The target is a CENP-V/GFA domain-containing protein from Ascomycota.

Target sequence: MRTGYCEVPHTDRGNHSVAGIVTDEFLDFSASRGNDLRQAGLTNGCKWCLCVSRWKEAFDARTGDADPKVPKVVLRATNESALKGVPIDALTKFAVDAEAPNATSSS

Starting nanobody, numbered sequentially along the chain: QVQLQESGGGLVQPGGSLRLSCAASGSISSDDLMGWYRQAPGKQREPVAISRYRLSPLYAEPVKGRFTISRDNAQNKVYLQMNSLKPEDTAVYYCWLYDIPRGTHSWGQGTQVTVSS

Modelled complex:
């Protein structure tokens, strides 16, 4: 966070590797799953190095590719250890700095 | 606007190697993302490898350990070294760039890679 990148040292057992932009929907969802980031001071629009498993919970619970509960990903700042929990195409589907939003996608 | 031109595709036998090159023209920054996507017939375009400033590259799981992305900022090029190629790697490979200041994507025209005996 201080460097603008999610640096995940080997001591980071939570694997806080996903550089995400949280939403109120994610904050509510993740709190309902026992991860209350509002108590850490996060609000809608905050950039945060998320635990990959918590990002994956929201991803797996999505109702579509536009579901606001899934935090957008900043790939330039996301650590490669996120790939231990989710595949790269899941990250790029929600990345602000990879595949463009659905309006420009070839799929 | 950045223009991208791929080269190095072709026909190769299983187990073989190819090195793809992508030359970027125009104004690019070392902070910009560059990488490779691929699209097999009848499938969606998928990320293969993404080179990033200050962090290790990201690789798709099927290519991890076989493909290596590298970047030459002095020449504005990105490379994909593809080793131990499999028929499943057959696709059109697209060079890709994300321009951080402008927030825009640039794509090459694609280069065909065919892995067949």

All structures and changes in binding described here are computer predictions, with none measured at the bench.

The first mutant combines L55I and Y59K in the binder's CDR2. L55 rests against target Y5 and A77, while Y59 only grazes target L83 and I88. The pair is expected to reduce affinity, and no reliable binding pose emerges. Isoleucine branches closer to the backbone than leucine and may fit this spot poorly, but the new lysine could equally be responsible.

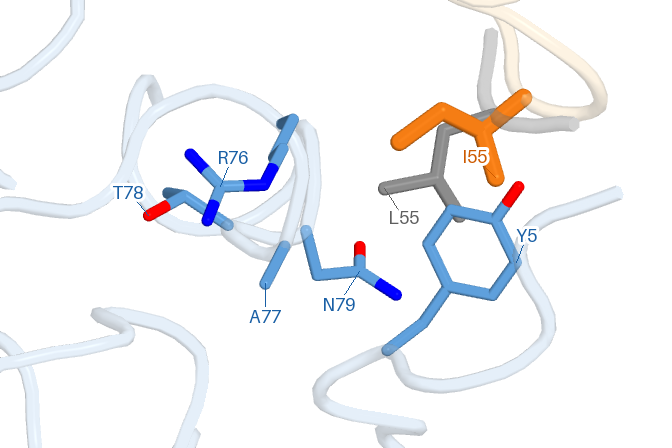
L55I near target Y5 and A77, with the old side chain in gray, the new one in orange and target residues in blue. Dashes in these pictures mark polar contacts in a single prediction; the text counts only contacts that most of the models share.

In CDR1, the mutation L33D replaces a leucine that lies against target R76 and D97. This mutant is expected to be a weaker binder than the parent sequence, and its placement on the target is uncertain. An aspartate might seem a natural partner for R76, but it also brings negative charge toward D97 and removes a nonpolar surface, either of which could be costly.

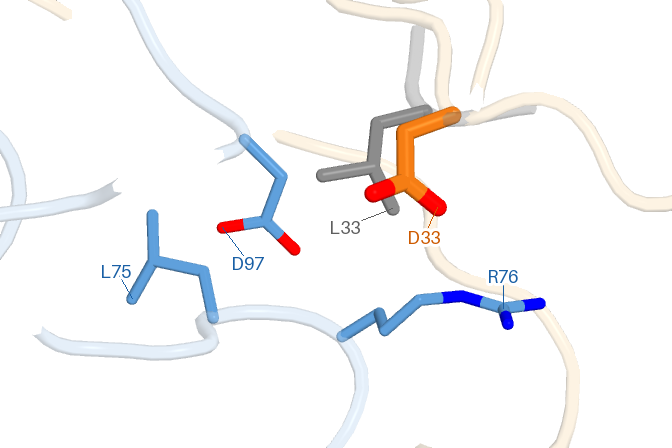
L33D with target L75, R76 and D97.

L33A shortens the same leucine, and comes with R52T in CDR2. Binder R52 hydrogen-bonds to the backbone of target L75 and T78. Together the mutations are expected to hurt badly, leaving no dependable pose. Threonine probably cannot span the distance that arginine does, and alanine offers less surface to target R76 and D97, though the two effects cannot be separated.

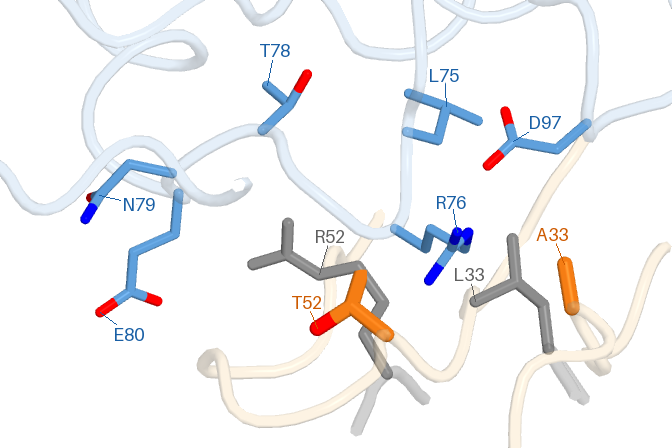
R52T and L33A with target L75, R76, T78 and D97.

Moving to CDR3, H105I changes a histidine that sits against target A98 and E99. The mutation is expected to reduce affinity sharply. The complex is too uncertain for new contacts to be read, but a purely nonpolar, branched side chain is plausibly a poor neighbor for the charged glutamate.

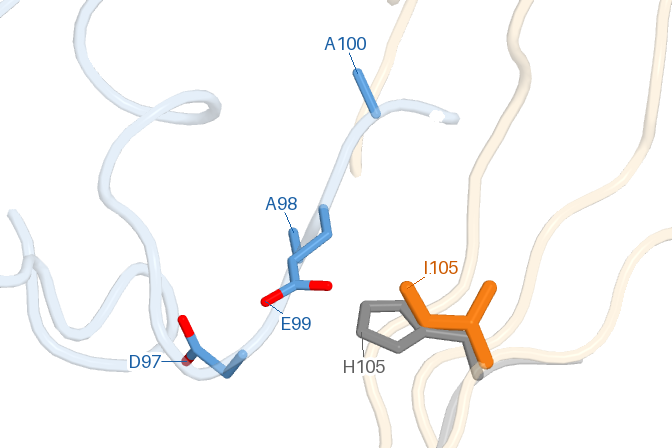
H105I beside target A98 and E99.

H105Y puts a larger aromatic ring in place of that histidine, next to target A98 and E99. It is expected to hurt, although less than isoleucine, and again the binder has no well-defined pose. Tyrosine can donate a hydrogen bond, but its hydroxyl lies farther out, so this position may call for a more compact polar group.

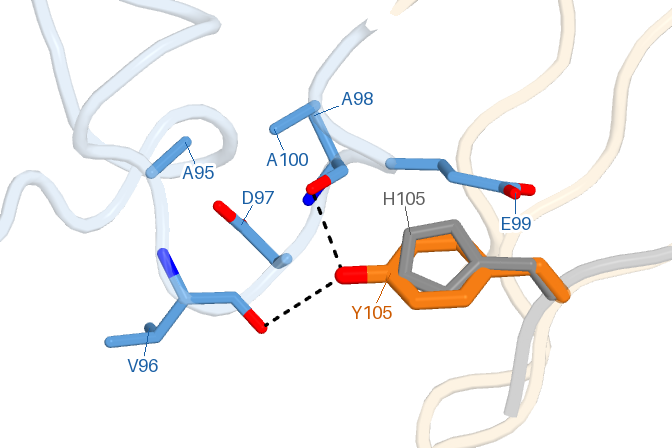
H105Y with the target stretch from A95 to A100.

Back in CDR2, L55S exchanges the leucine on target Y5 and A77 for a small polar residue. The result is expected to be a much weaker binder, with no convincing placement. Since this mutation is made alone, it shows that the prediction is sensitive to position 55. Losing nonpolar contact with the tyrosine ring may be part of the cause.

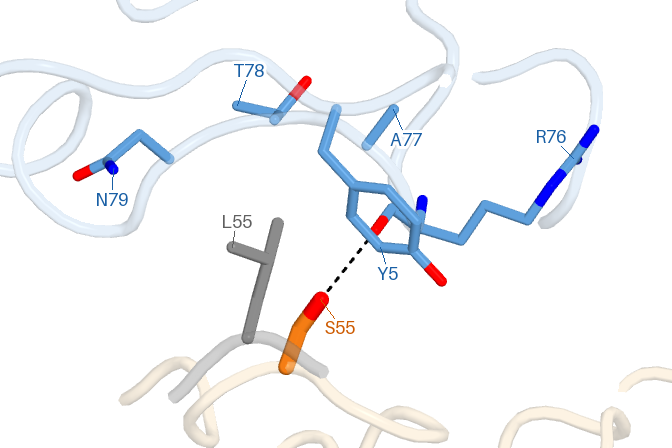
L55S near target Y5 and A77.

Another CDR2 mutant pairs R52H with L55R, altering both the arginine that bonds to the target backbone at L75 and T78 and the leucine that meets target Y5 and A77. This combination is expected to reduce affinity greatly, and the pose cannot be trusted. Histidine likely lacks the reach of the arginine it replaces, while R55 brings charge to a largely nonpolar contact. Either could account for the loss.

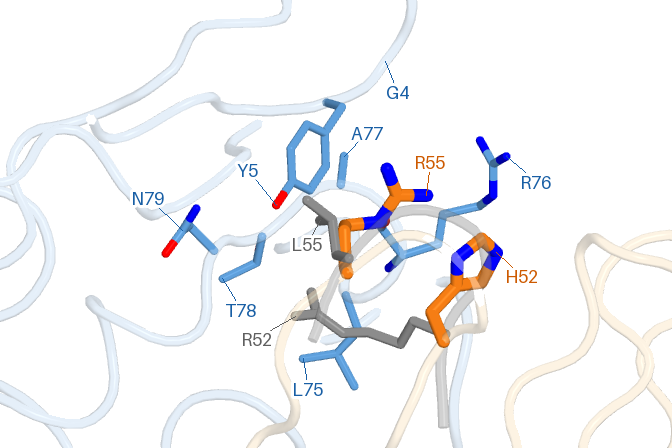
L55R and R52H with target Y5 and residues L75 to N79.

W96I removes the CDR3 tryptophan that leans on target D97 and A98. The mutation is expected to hurt, and the modelled complex becomes unreliable. Isoleucine is hydrophobic too, which suggests that the broad, flat shape of the tryptophan ring matters here.

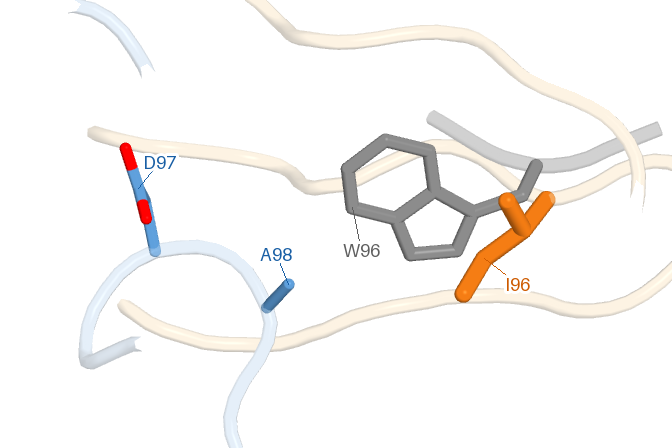
W96I next to target D97 and A98.

L55M and Y59V revisit two CDR2 positions, the leucine on target Y5 and A77 and the tyrosine that brushes target L83 and I88. Affinity is expected to stay about the same, so the parent sequence is retained. M55 keeps the contact with Y5 but not A77, V59 remains at the margin, and binder R54 loses its own contact with Y5. A flexible nonpolar chain seems an adequate substitute at 55, and the ring at 59 appears dispensable in this pairing.

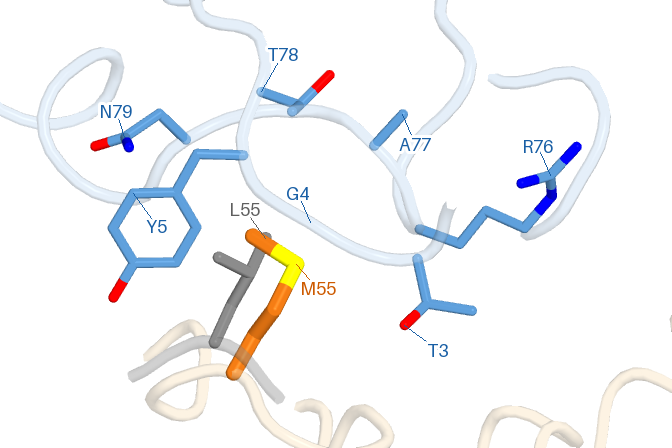
L55M with target Y5, A77 and their neighbors.

One position along from L55, S56K lengthens a serine that scarcely reaches target E80. The mutation is expected to enhance affinity, and this mutant becomes the parent sequence. K56 now lies against E80, while binder W96 gives up its contact with target D97. The lysine's length and its positive charge near a glutamate probably explain the gain, although no salt bridge is seen in the model.

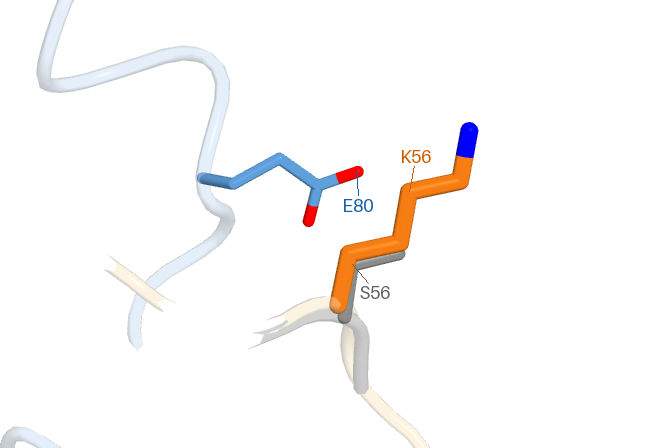
S56K and target E80.

On the K56 background, I50Y and R52M change two CDR2 residues. I50 nestles against target L75 and I88, and R52 supplies the hydrogen bonds to the target backbone at L75 and T78. The pair is expected to hurt severely, with no credible pose. Methionine is long but cannot donate those bonds, and tyrosine may crowd the hydrophobic patch. Neither explanation is tested separately.

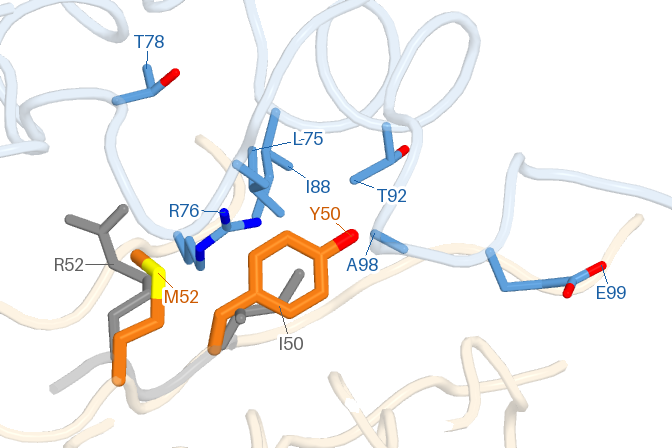
R52M and I50Y, overlaid on the earlier design's pose, with target L75, T78 and I88.

R52K keeps a positive charge at the position that bonds to target L75 and T78, and its partner L55G removes the side chain that covers target Y5 and A77. This mutant is expected to be a weaker binder. K52 bonds to the backbone of T78 alone, and G55 makes only glancing contact with target Y5 and E80. Binder R54 gains a salt bridge to target E7, apparently too little to compensate. Arginine's forked end likely serves two backbone sites better than lysine's single amino group. A pose survives here but not with L55S, so side-chain size cannot be the whole story at 55.

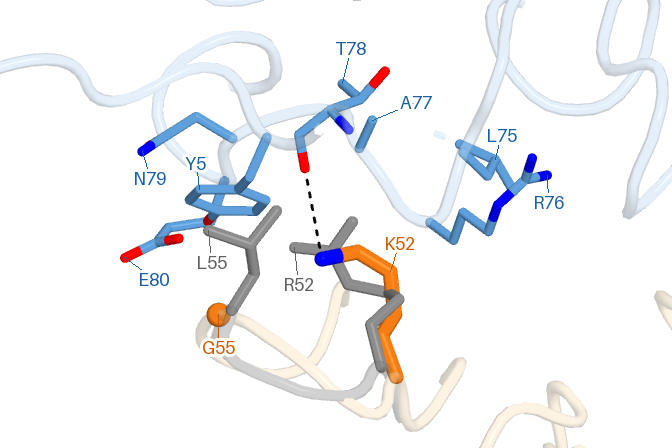
R52K and L55G with target Y5, L75, A77, T78 and E80.

Y98R and H105N both fall in CDR3. Binder Y98 hydrogen-bonds to the backbone of target V96 and touches D97, while H105 contacts target A98 and E99. The two mutations are expected to help, and both join K56 in the parent sequence. R98 preserves the tyrosine's contacts and adds positive charge beside D97. N105 no longer lies against A98 but gains a hydrogen bond to E99. Both changes plausibly suit this acidic loop, so the credit belongs to the pair.

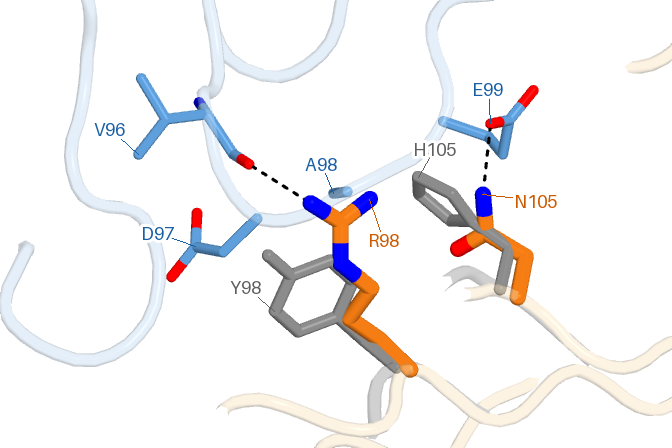
Y98R and H105N with target V96, D97, A98 and E99.

The next mutant carries I100F and N105H. Binder I100, in CDR3, rests on target R76, and N105 touches and hydrogen-bonds to target E99. These mutations are expected to reduce affinity, and neither is kept. F100 hardly meets R76, whereas the restored histidine contacts A98 and E99 and also bonds to E99. That bond is therefore not unique to asparagine. A poor fit of the phenylalanine is one possible cause, but the contacts do not settle it.

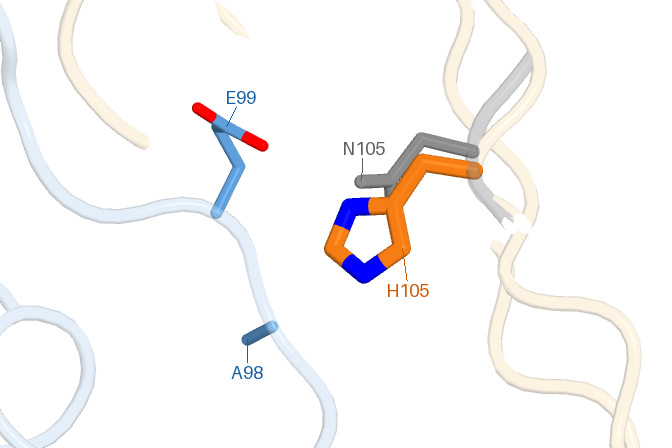
N105H with target A98 and E99.

I50Q and W96H put polar side chains at two hydrophobic positions. In the parent sequence, I50 contacts target L75 and I88, and W96 contacts target A98. The outcome is expected to be a far weaker binder, and no trustworthy pose is found. Glutamine is probably ill suited to a leucine and isoleucine patch, and histidine offers a much smaller ring than tryptophan. How the loss divides between them is unknown.

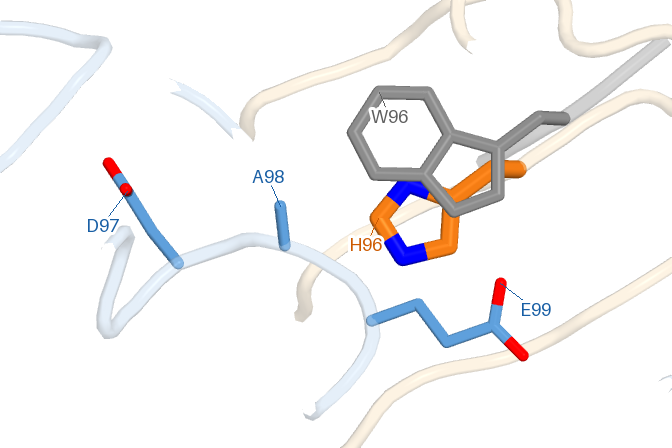
W96H near target D97, A98 and E99.

In CDR1, D31Y changes a residue with no consistent target contact, and L33P replaces the leucine against target R76 and D97. The pair is expected to enhance affinity and is carried forward. Y31 still makes no lasting contact, and P33 keeps both of the leucine's partners. Elsewhere, binder D32 and R52 now touch target R76 and binder L55 reaches target T78, while binder I100 leaves R76. Proline may stiffen the loop in a useful shape, and losing the charge at 31 may also matter, but neither mutation is isolated.

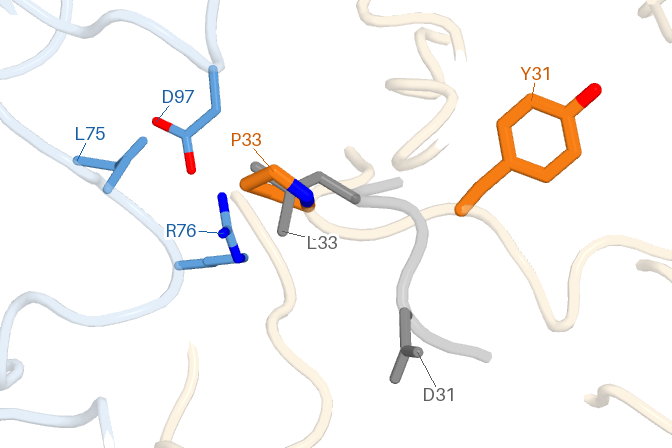
L33P and D31Y with target L75, R76 and D97.

The best design overall carries D31Y, L33P, S56K, Y98R and H105N. It is expected to be a much stronger binder than the starting nanobody, and its interface is modelled with confidence.

Final sequence: QVQLQESGGGLVQPGGSLRLSCAASGSISSYDPMGWYRQAPGKQREPVAISRYRLKPLYAEPVKGRFTISRDNAQNKVYLQMNSLKPEDTAVYYCWLRDIPRGTNSWGQGTQVTVSS

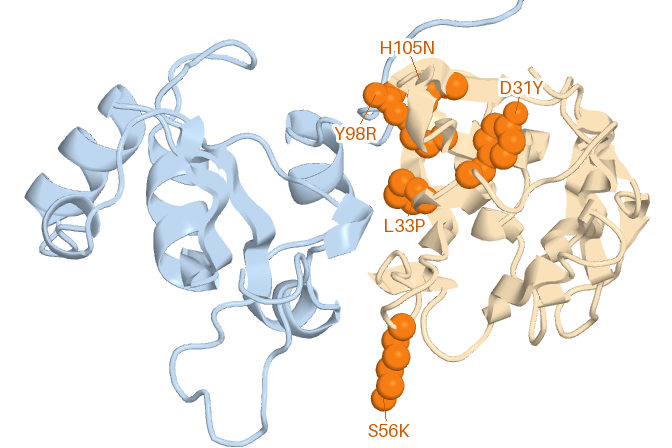
The final complex, with the target in pale blue, the binder in pale orange and side chains that differ from the start as orange spheres.

Around target L75 to T78, the predictions favor arginine at binder position 52, where it bonds to two backbone sites. Every mutant lacking it fares worse, though each has a second mutation. Nearby, they favor leucine at 55, or methionine in the pairing tried, against target Y5, and disfavor serine. Binder I50, L58 and framework P47 cover the hydrophobic surface around target L75, L83 and I88, and mutants with a bulky or polar residue at 50, both double mutants, fare poorly. At 33, leucine or proline suits the contact with target R76 and D97, and aspartate is best avoided.

Beside the target's acidic residues, the predictions favor positive or compact polar side chains: lysine at binder 56 for E80 and, as a pair, arginine at 98 for D97 and asparagine at 105 for E99. Isoleucine and tyrosine are disfavored at 105, and tryptophan is preferred at 96 against target A98. The framework completes the interface, with binder Y37 and W107 on target E99 and binder Q44 and R45 at N102, although these positions are not varied. Overall, the predictions favor keeping the backbone hydrogen bonds and nonpolar contacts while matching the target's acidic side chains with complementary partners.